The target is PglB from Ruminococcus: MNNLLIIGAGQYGMVAKEIAESTGEYDKIAFLDDNNPVAIGKISDYVKFRSEYDCAVVAVGNSDFRLSFINMLFNAGYNIPKLIHPRAYVSPSAKIGMGCFVEPMAVVHTDVTIMSGCIISAGAILNHNSVIEKGCHINCGSIVKSGVQVAAGTQSGYGDLFDNDYHHGSLAV

The starting design was a 74-residue minibinder: MTEEELLQAIADDPDFPLANYRRGREMGFSPEFMLEFVVDNIEDVFYRLARLTGDPSYLEEGERRIDQFLEDIR

In silico complex, binder last:
Amino acid sequence: MNNLLIIGAGQYGMVAKEIAESTGEYDKIAFLDDNNPVAIGKISDYVKFRSEYDCAVVAVGNSDFRLSFINMLFNAGYNIPKLIHPRAYVSPSAKIGMGCFVEPMAVVHTDVTIMSGCIISAGAILNHNSVIEKGCHINCGSIVKSGVQVAAGTQSGYGDLFDNDYHHGSLAV
Amino acid sequence: MTEEELLQAIADDPDFPLANYRRGREMGFSPEFMLEFVVDNIEDVFYRLARLTGDPSYLEEGERRIDQFLEDIR
């Protein structure tokens, strides 16, 4: 049995479901969500669904919530996979933590480390030897230069460049 | 089972947190990754217990349990 429970049925929940479907690895995929009627239960029901679902991921944009709920799911006995779209490139030497999402056309290059609960969005490029700390969202088209370390919980704008002097895509006020 | 009941059961389990460390290692995660993950896991359990019960002594217990875990995996 390889059944996946997705925490969060918002827009990112739908992205996560598509990634999971494209891997072909899951027999059944379902949501928990407090609002969306597509969900099979509320988020607080996660303990009771463990008997039917062996894998879970957290598809919620808030980094602190995502990281904390990964811990709760792990404590309840869930496997917390990384969801990597088949059209992403991930180097064989890269290390990717629990509950990460790697969207289509993302590039995770040689010796990159991605810690738990990160979202690597479509077309993002993590150049060789970079480190993405836990709970980051590296948004679409962003580039992390080689060897750069992105601090935990960082949420980038679209197309941001991370170097030794990280810059948001517009002038800081 | 309520969130508080689950967290208390985890905190009282004599195999916590070593069982979590071993399980992650069996899933293929490195020792270095699991060390960081389990430390965060312990902090989260005891922080939530402190908040849910209103008893701040859980924060000190969390620190003690992290120290014990680091000793146990050495």

The site combines a helical stretch of the target, including S68, N71, M72, F74 and N75, with loops carrying G77 to K82, G97, M98, M115 and K134. The binder met it with three helices and a loop. All structures and binding effects here are computed, not measured, and could be mistaken.

## Design 1: G24A

G24, in the binder's second helix, grazed target F74. With G24A, predicted affinity fell below the baseline, the best design so far. No reliable pose emerged, perhaps because even a methyl group crowds this spot.

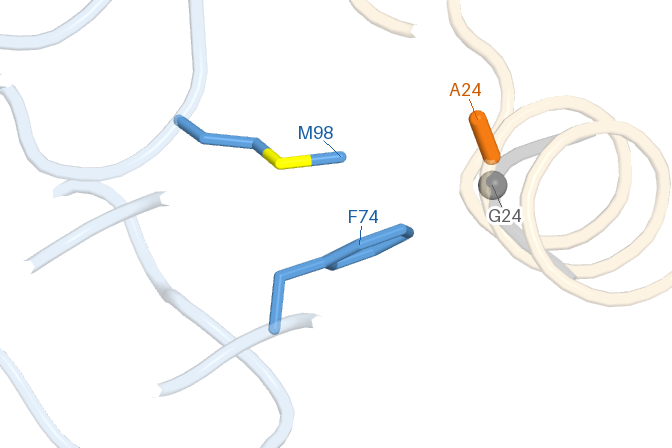
G24A near target F74 and M98, with the old side chain gray, the new one orange and target residues blue. Each close-up shows one of several predicted models, with close polar atoms joined by dashes; the text follows the consensus of the predictions, so the two can differ.

## Design 2: M27Q and F37L

M27, in helix 2, brushed target F74 and N79, while F37, in helix 3, packed against target I70, F74 and M98. The double swap's modelled hold was firmer, and it became the baseline.

Q27 hydrogen-bonded to N79, and L37 kept F74 and M98. Binder N41 lost its bond to target N75. Pairing two amides may have helped, but neither swap was tested alone.

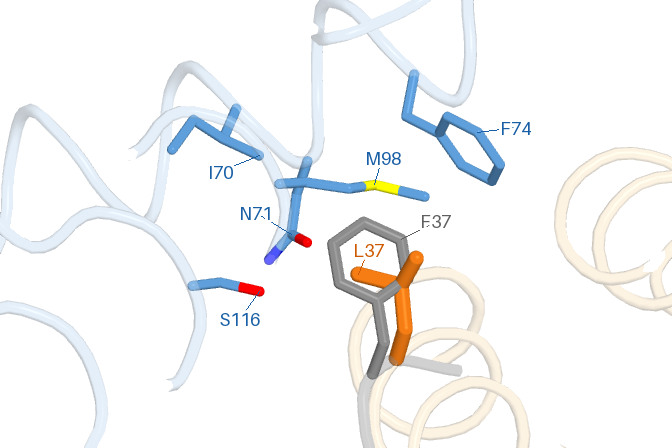
F37L beside target I70, F74 and M98.

## Design 3: D40N

D40, in helix 3, formed a salt bridge with target K134. Predicted recognition was poorer in the D40N variant. N40 only skimmed target N71, and binder F33 left target M115. The two side chains are similar in size, so the lost charge probably mattered.

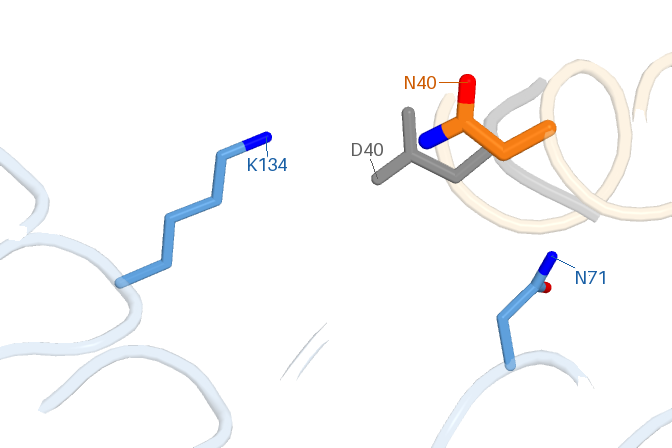
D40N with target N71 and K134.

## Design 4: F29Y

F29, in a binder loop, rested on target G97 and M98. Once F29Y was introduced, the computed interaction strengthened, making this the baseline. Y29 kept the same partners, so the contacts leave the gain unexplained.

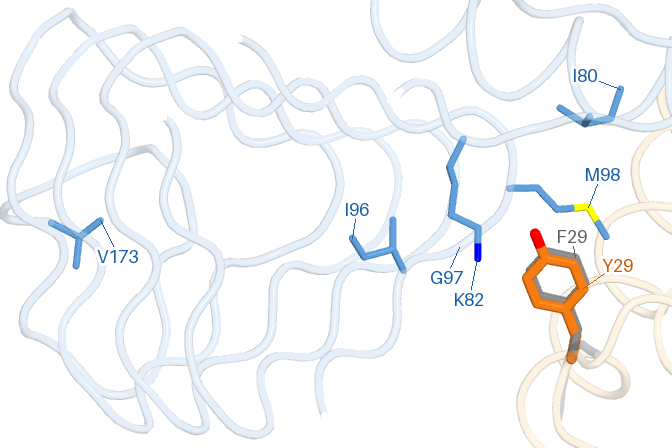
F29Y near target I80, G97 and M98.

## Design 5: L6I and Q27M

L6, in helix 1, lay against target Y46 and V47, and Q27 only lightly touched target N79 and M98 in this baseline's model. The pair came out as strongly affinity-reducing in the prediction.

I6 kept only V47, and M27 grazed N79. Lost packing or the missing amide could be responsible.

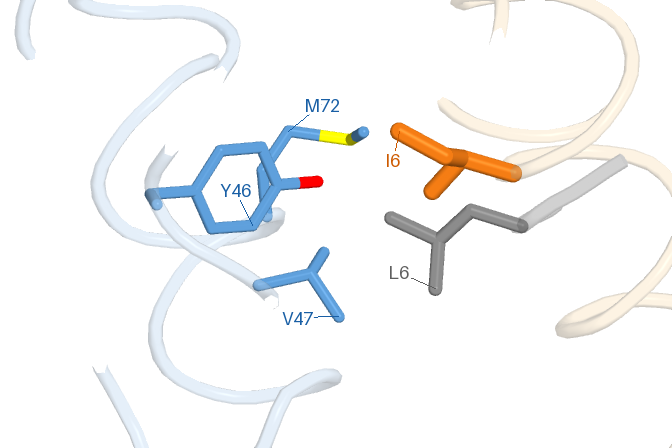
L6I beside target Y46, V47 and M72.

## Design 6: R23K and R48L

R23, in helix 2, hydrogen-bonded to the backbone of target F74 and Y78 and packed on F74 and G77. R48, in helix 3, bonded to target S68 and leaned on M72. Predicted affinity for the double swap dropped sharply. Without a dependable pose, the two effects could not be separated.

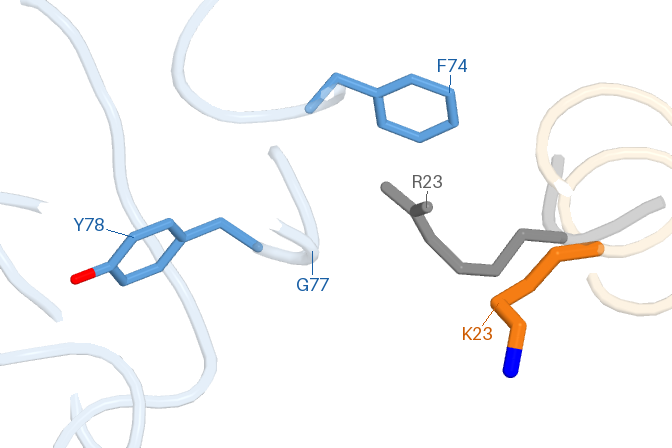
R23K, with the variant laid onto the earlier pose, beside target F74, G77 and Y78.

## Design 7: R23W

This swap put tryptophan in place of the arginine bonded to target F74 and Y78. Against the baseline, its modelled hold was far looser. The binder adopted a different pose, with W23 on target V60, N62 and F65. A bulky ring probably cannot reproduce arginine's backbone bonds.

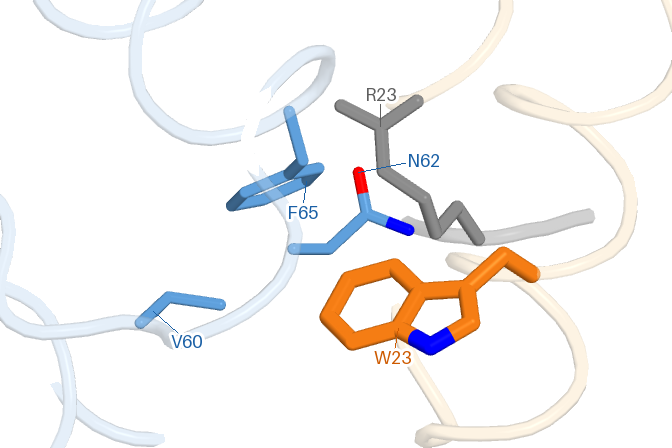
R23W, with the old binder laid onto the new pose, near target V60, N62 and F65.

## Design 8: Y29R

Y29 covered target G97 and M98. In the Y29R variant, predicted recognition was much poorer, and no convincing pose was found. Phenylalanine and tyrosine both sat here, suggesting that this patch suits an aromatic ring better than a flexible, charged chain.

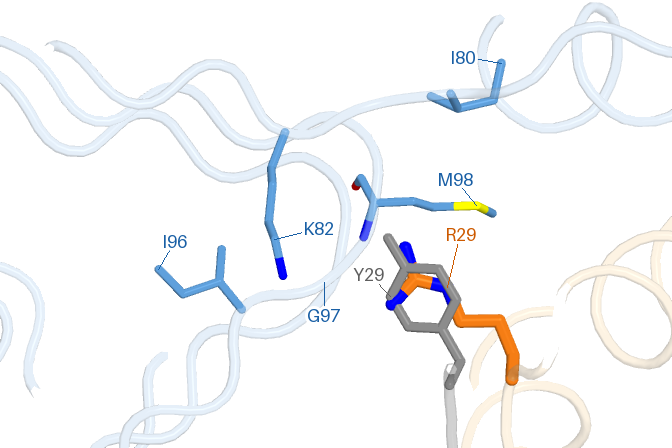
Y29R near target I80, K82, G97 and M98.

## Design 9: F33L and L37V

In helix 3, F33 contacted target G97, M98 and M115, and L37 contacted target F74 and M98. With both swaps, the computed interaction strengthened, and they were carried forward.

L33 kept G97 and M115, and V37 kept both partners. Binder Y29 gained a hydrogen bond to the backbone of target I80, although binder E36 now sat near the like-charged target E133. Together, the smaller hydrophobic side chains may have let the binder settle more snugly.

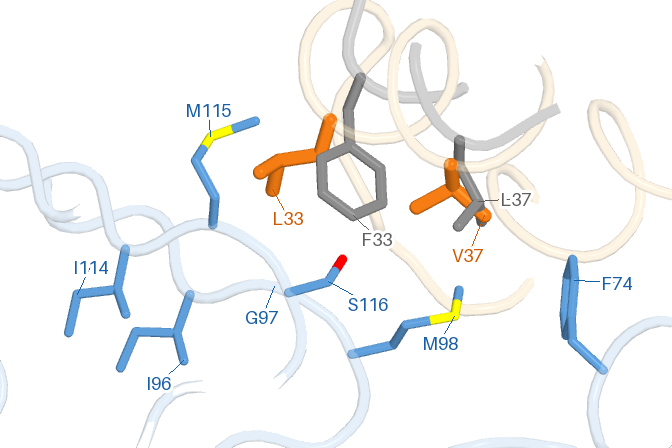
F33L and L37V among target F74, G97, M98 and M115.

## Design 10: F16G

F16, in a binder loop, made only glancing contact with target N75. F16G was predicted to reduce affinity greatly. G16 had no lasting contact, and binder N41's bonds to the target rearranged. Such a large loss from a marginal contact suggests that F16 supports the binder's own fold.

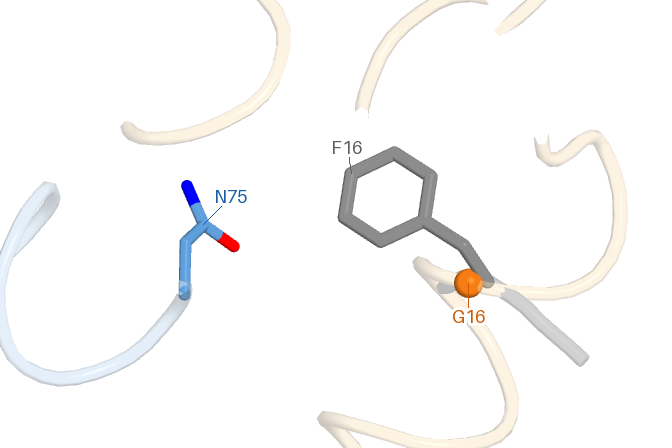
F16G near target N75.

## Design 11: L33S and E36W

L33 packed against target G97 and M115, while E36, one turn along, touched M115 and lay close to target E133. Predicted affinity for this pair was badly compromised. Neither new residue held a steady contact. Any relief from charge repulsion was probably outweighed by lost packing.

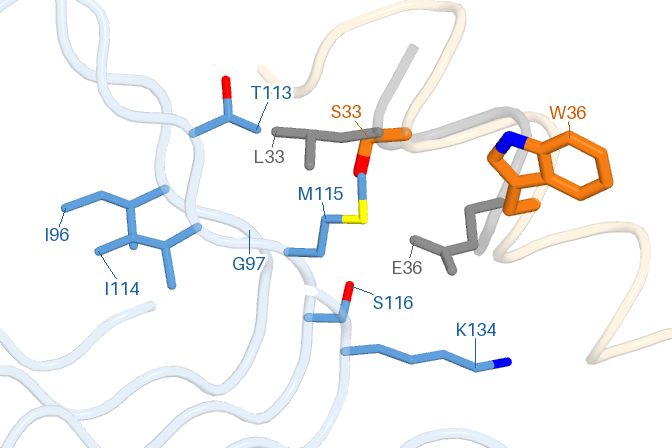
L33S and E36W near target G97, M115 and K134.

## Design 12: L6A and Q27H

L6 now just brushed target Y46 and V47, and Q27 hydrogen-bonded to target N79. This variant's modelled grip was much looser than the baseline's.

H27 preserved the N79 bond, but A6 lost touch with the target, and binder N41's backbone bond to target N75 disappeared. Trimming the leucine may have mattered, though histidine could share the blame.

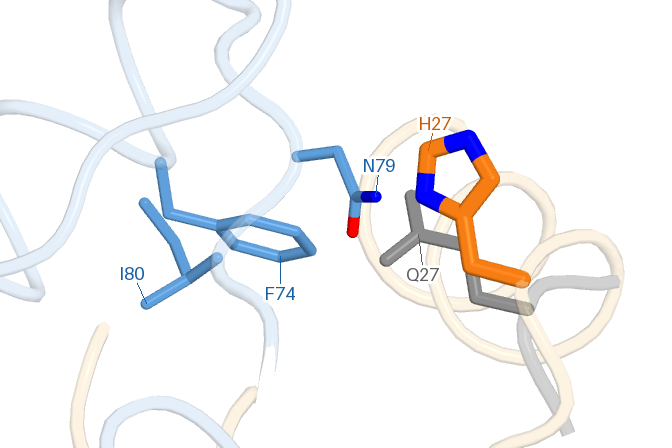
Q27H beside target F74, N79 and I80.

## Design 13: N41L and R48F

N41, in helix 3, hydrogen-bonded to target N71 and, through its backbone, to N75. R48 rested on target M72. With both replaced, predicted recognition was far poorer.

L41 touched both asparagines without bonding, F48 found no steady partner, and binder V37 left target F74. This polar stretch seems a poor match for the hydrophobic pair.

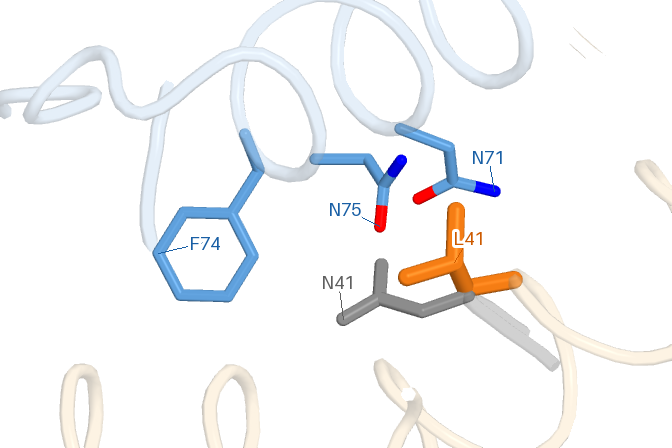
N41L beside target N71, F74 and N75.

## Design 14: R23K

R23, still bonded to the backbone of target F74 and Y78, was swapped for lysine, this time alone. The computed interaction weakened greatly.

K23 bonded to the backbone of target G77 and Y78 instead, and binder Y29 and N41 lost their bonds to target I80 and N75. Charge alone appears insufficient: arginine's broad guanidinium group may set the binder's alignment.

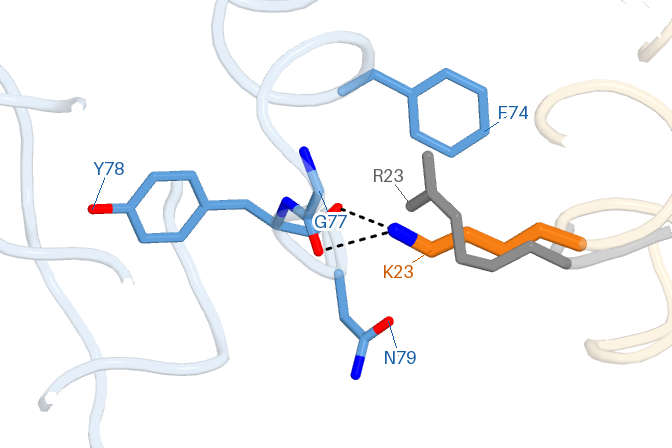
R23K with target F74, G77, Y78 and N79.

## Design 15: I10K and R48E

I10, in helix 1, packed against target N75, and R48 against target M72. The prediction classed this pair as heavily affinity-reducing.

K10 added a bond to N75's backbone, but E48 made no lasting contact. The shorter, acidic side chain may have been costly, although position 48 was never changed alone.

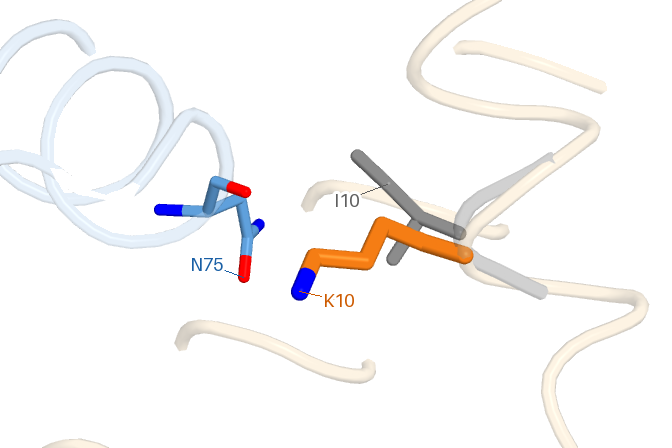
I10K beside target N75.

## The best design

Design 9, carrying M27Q, F29Y, F33L and F37V, came out best, with a confident modelled interface and predicted binding far better than the start's.

Its sequence: MTEEELLQAIADDPDFPLANYRRGREQGYSPELMLEVVVDNIEDVFYRLARLTGDPSYLEEGERRIDQFLEDIR

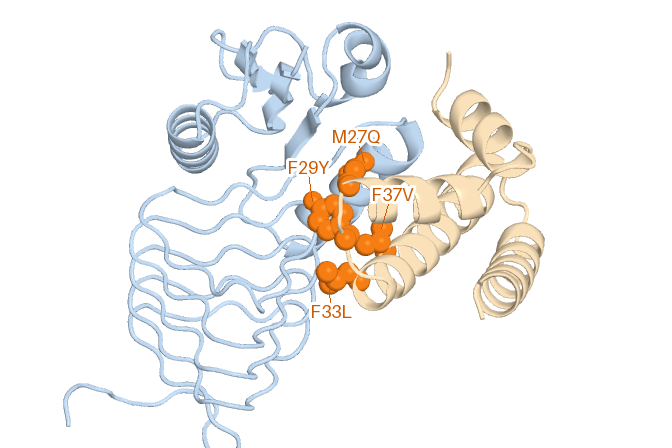
The final complex, with the target pale blue, the binder pale orange and side chains changed from the start as orange spheres.

## What this target wants

The predictions favor arginine at binder position 23, bonding to the backbone of target F74 and Y78, and an acid at 40 facing target K134. Over target F74, G97, M98 and M115, they favor tyrosine at 29 and modest hydrophobic side chains at 33 and 37, alongside binder M34.

Amides at binder positions 20, 27 and 41 meet the target's asparagines N75, N79 and N71. Position 20 went untested, and the evidence for 27 and 41, like that for keeping L6, I10 and R48, comes from paired swaps.

The models argue against enlarging the binder's G24, stripping the ring from F16, neutralizing D40, putting arginine at 29, or replacing R23, even with lysine.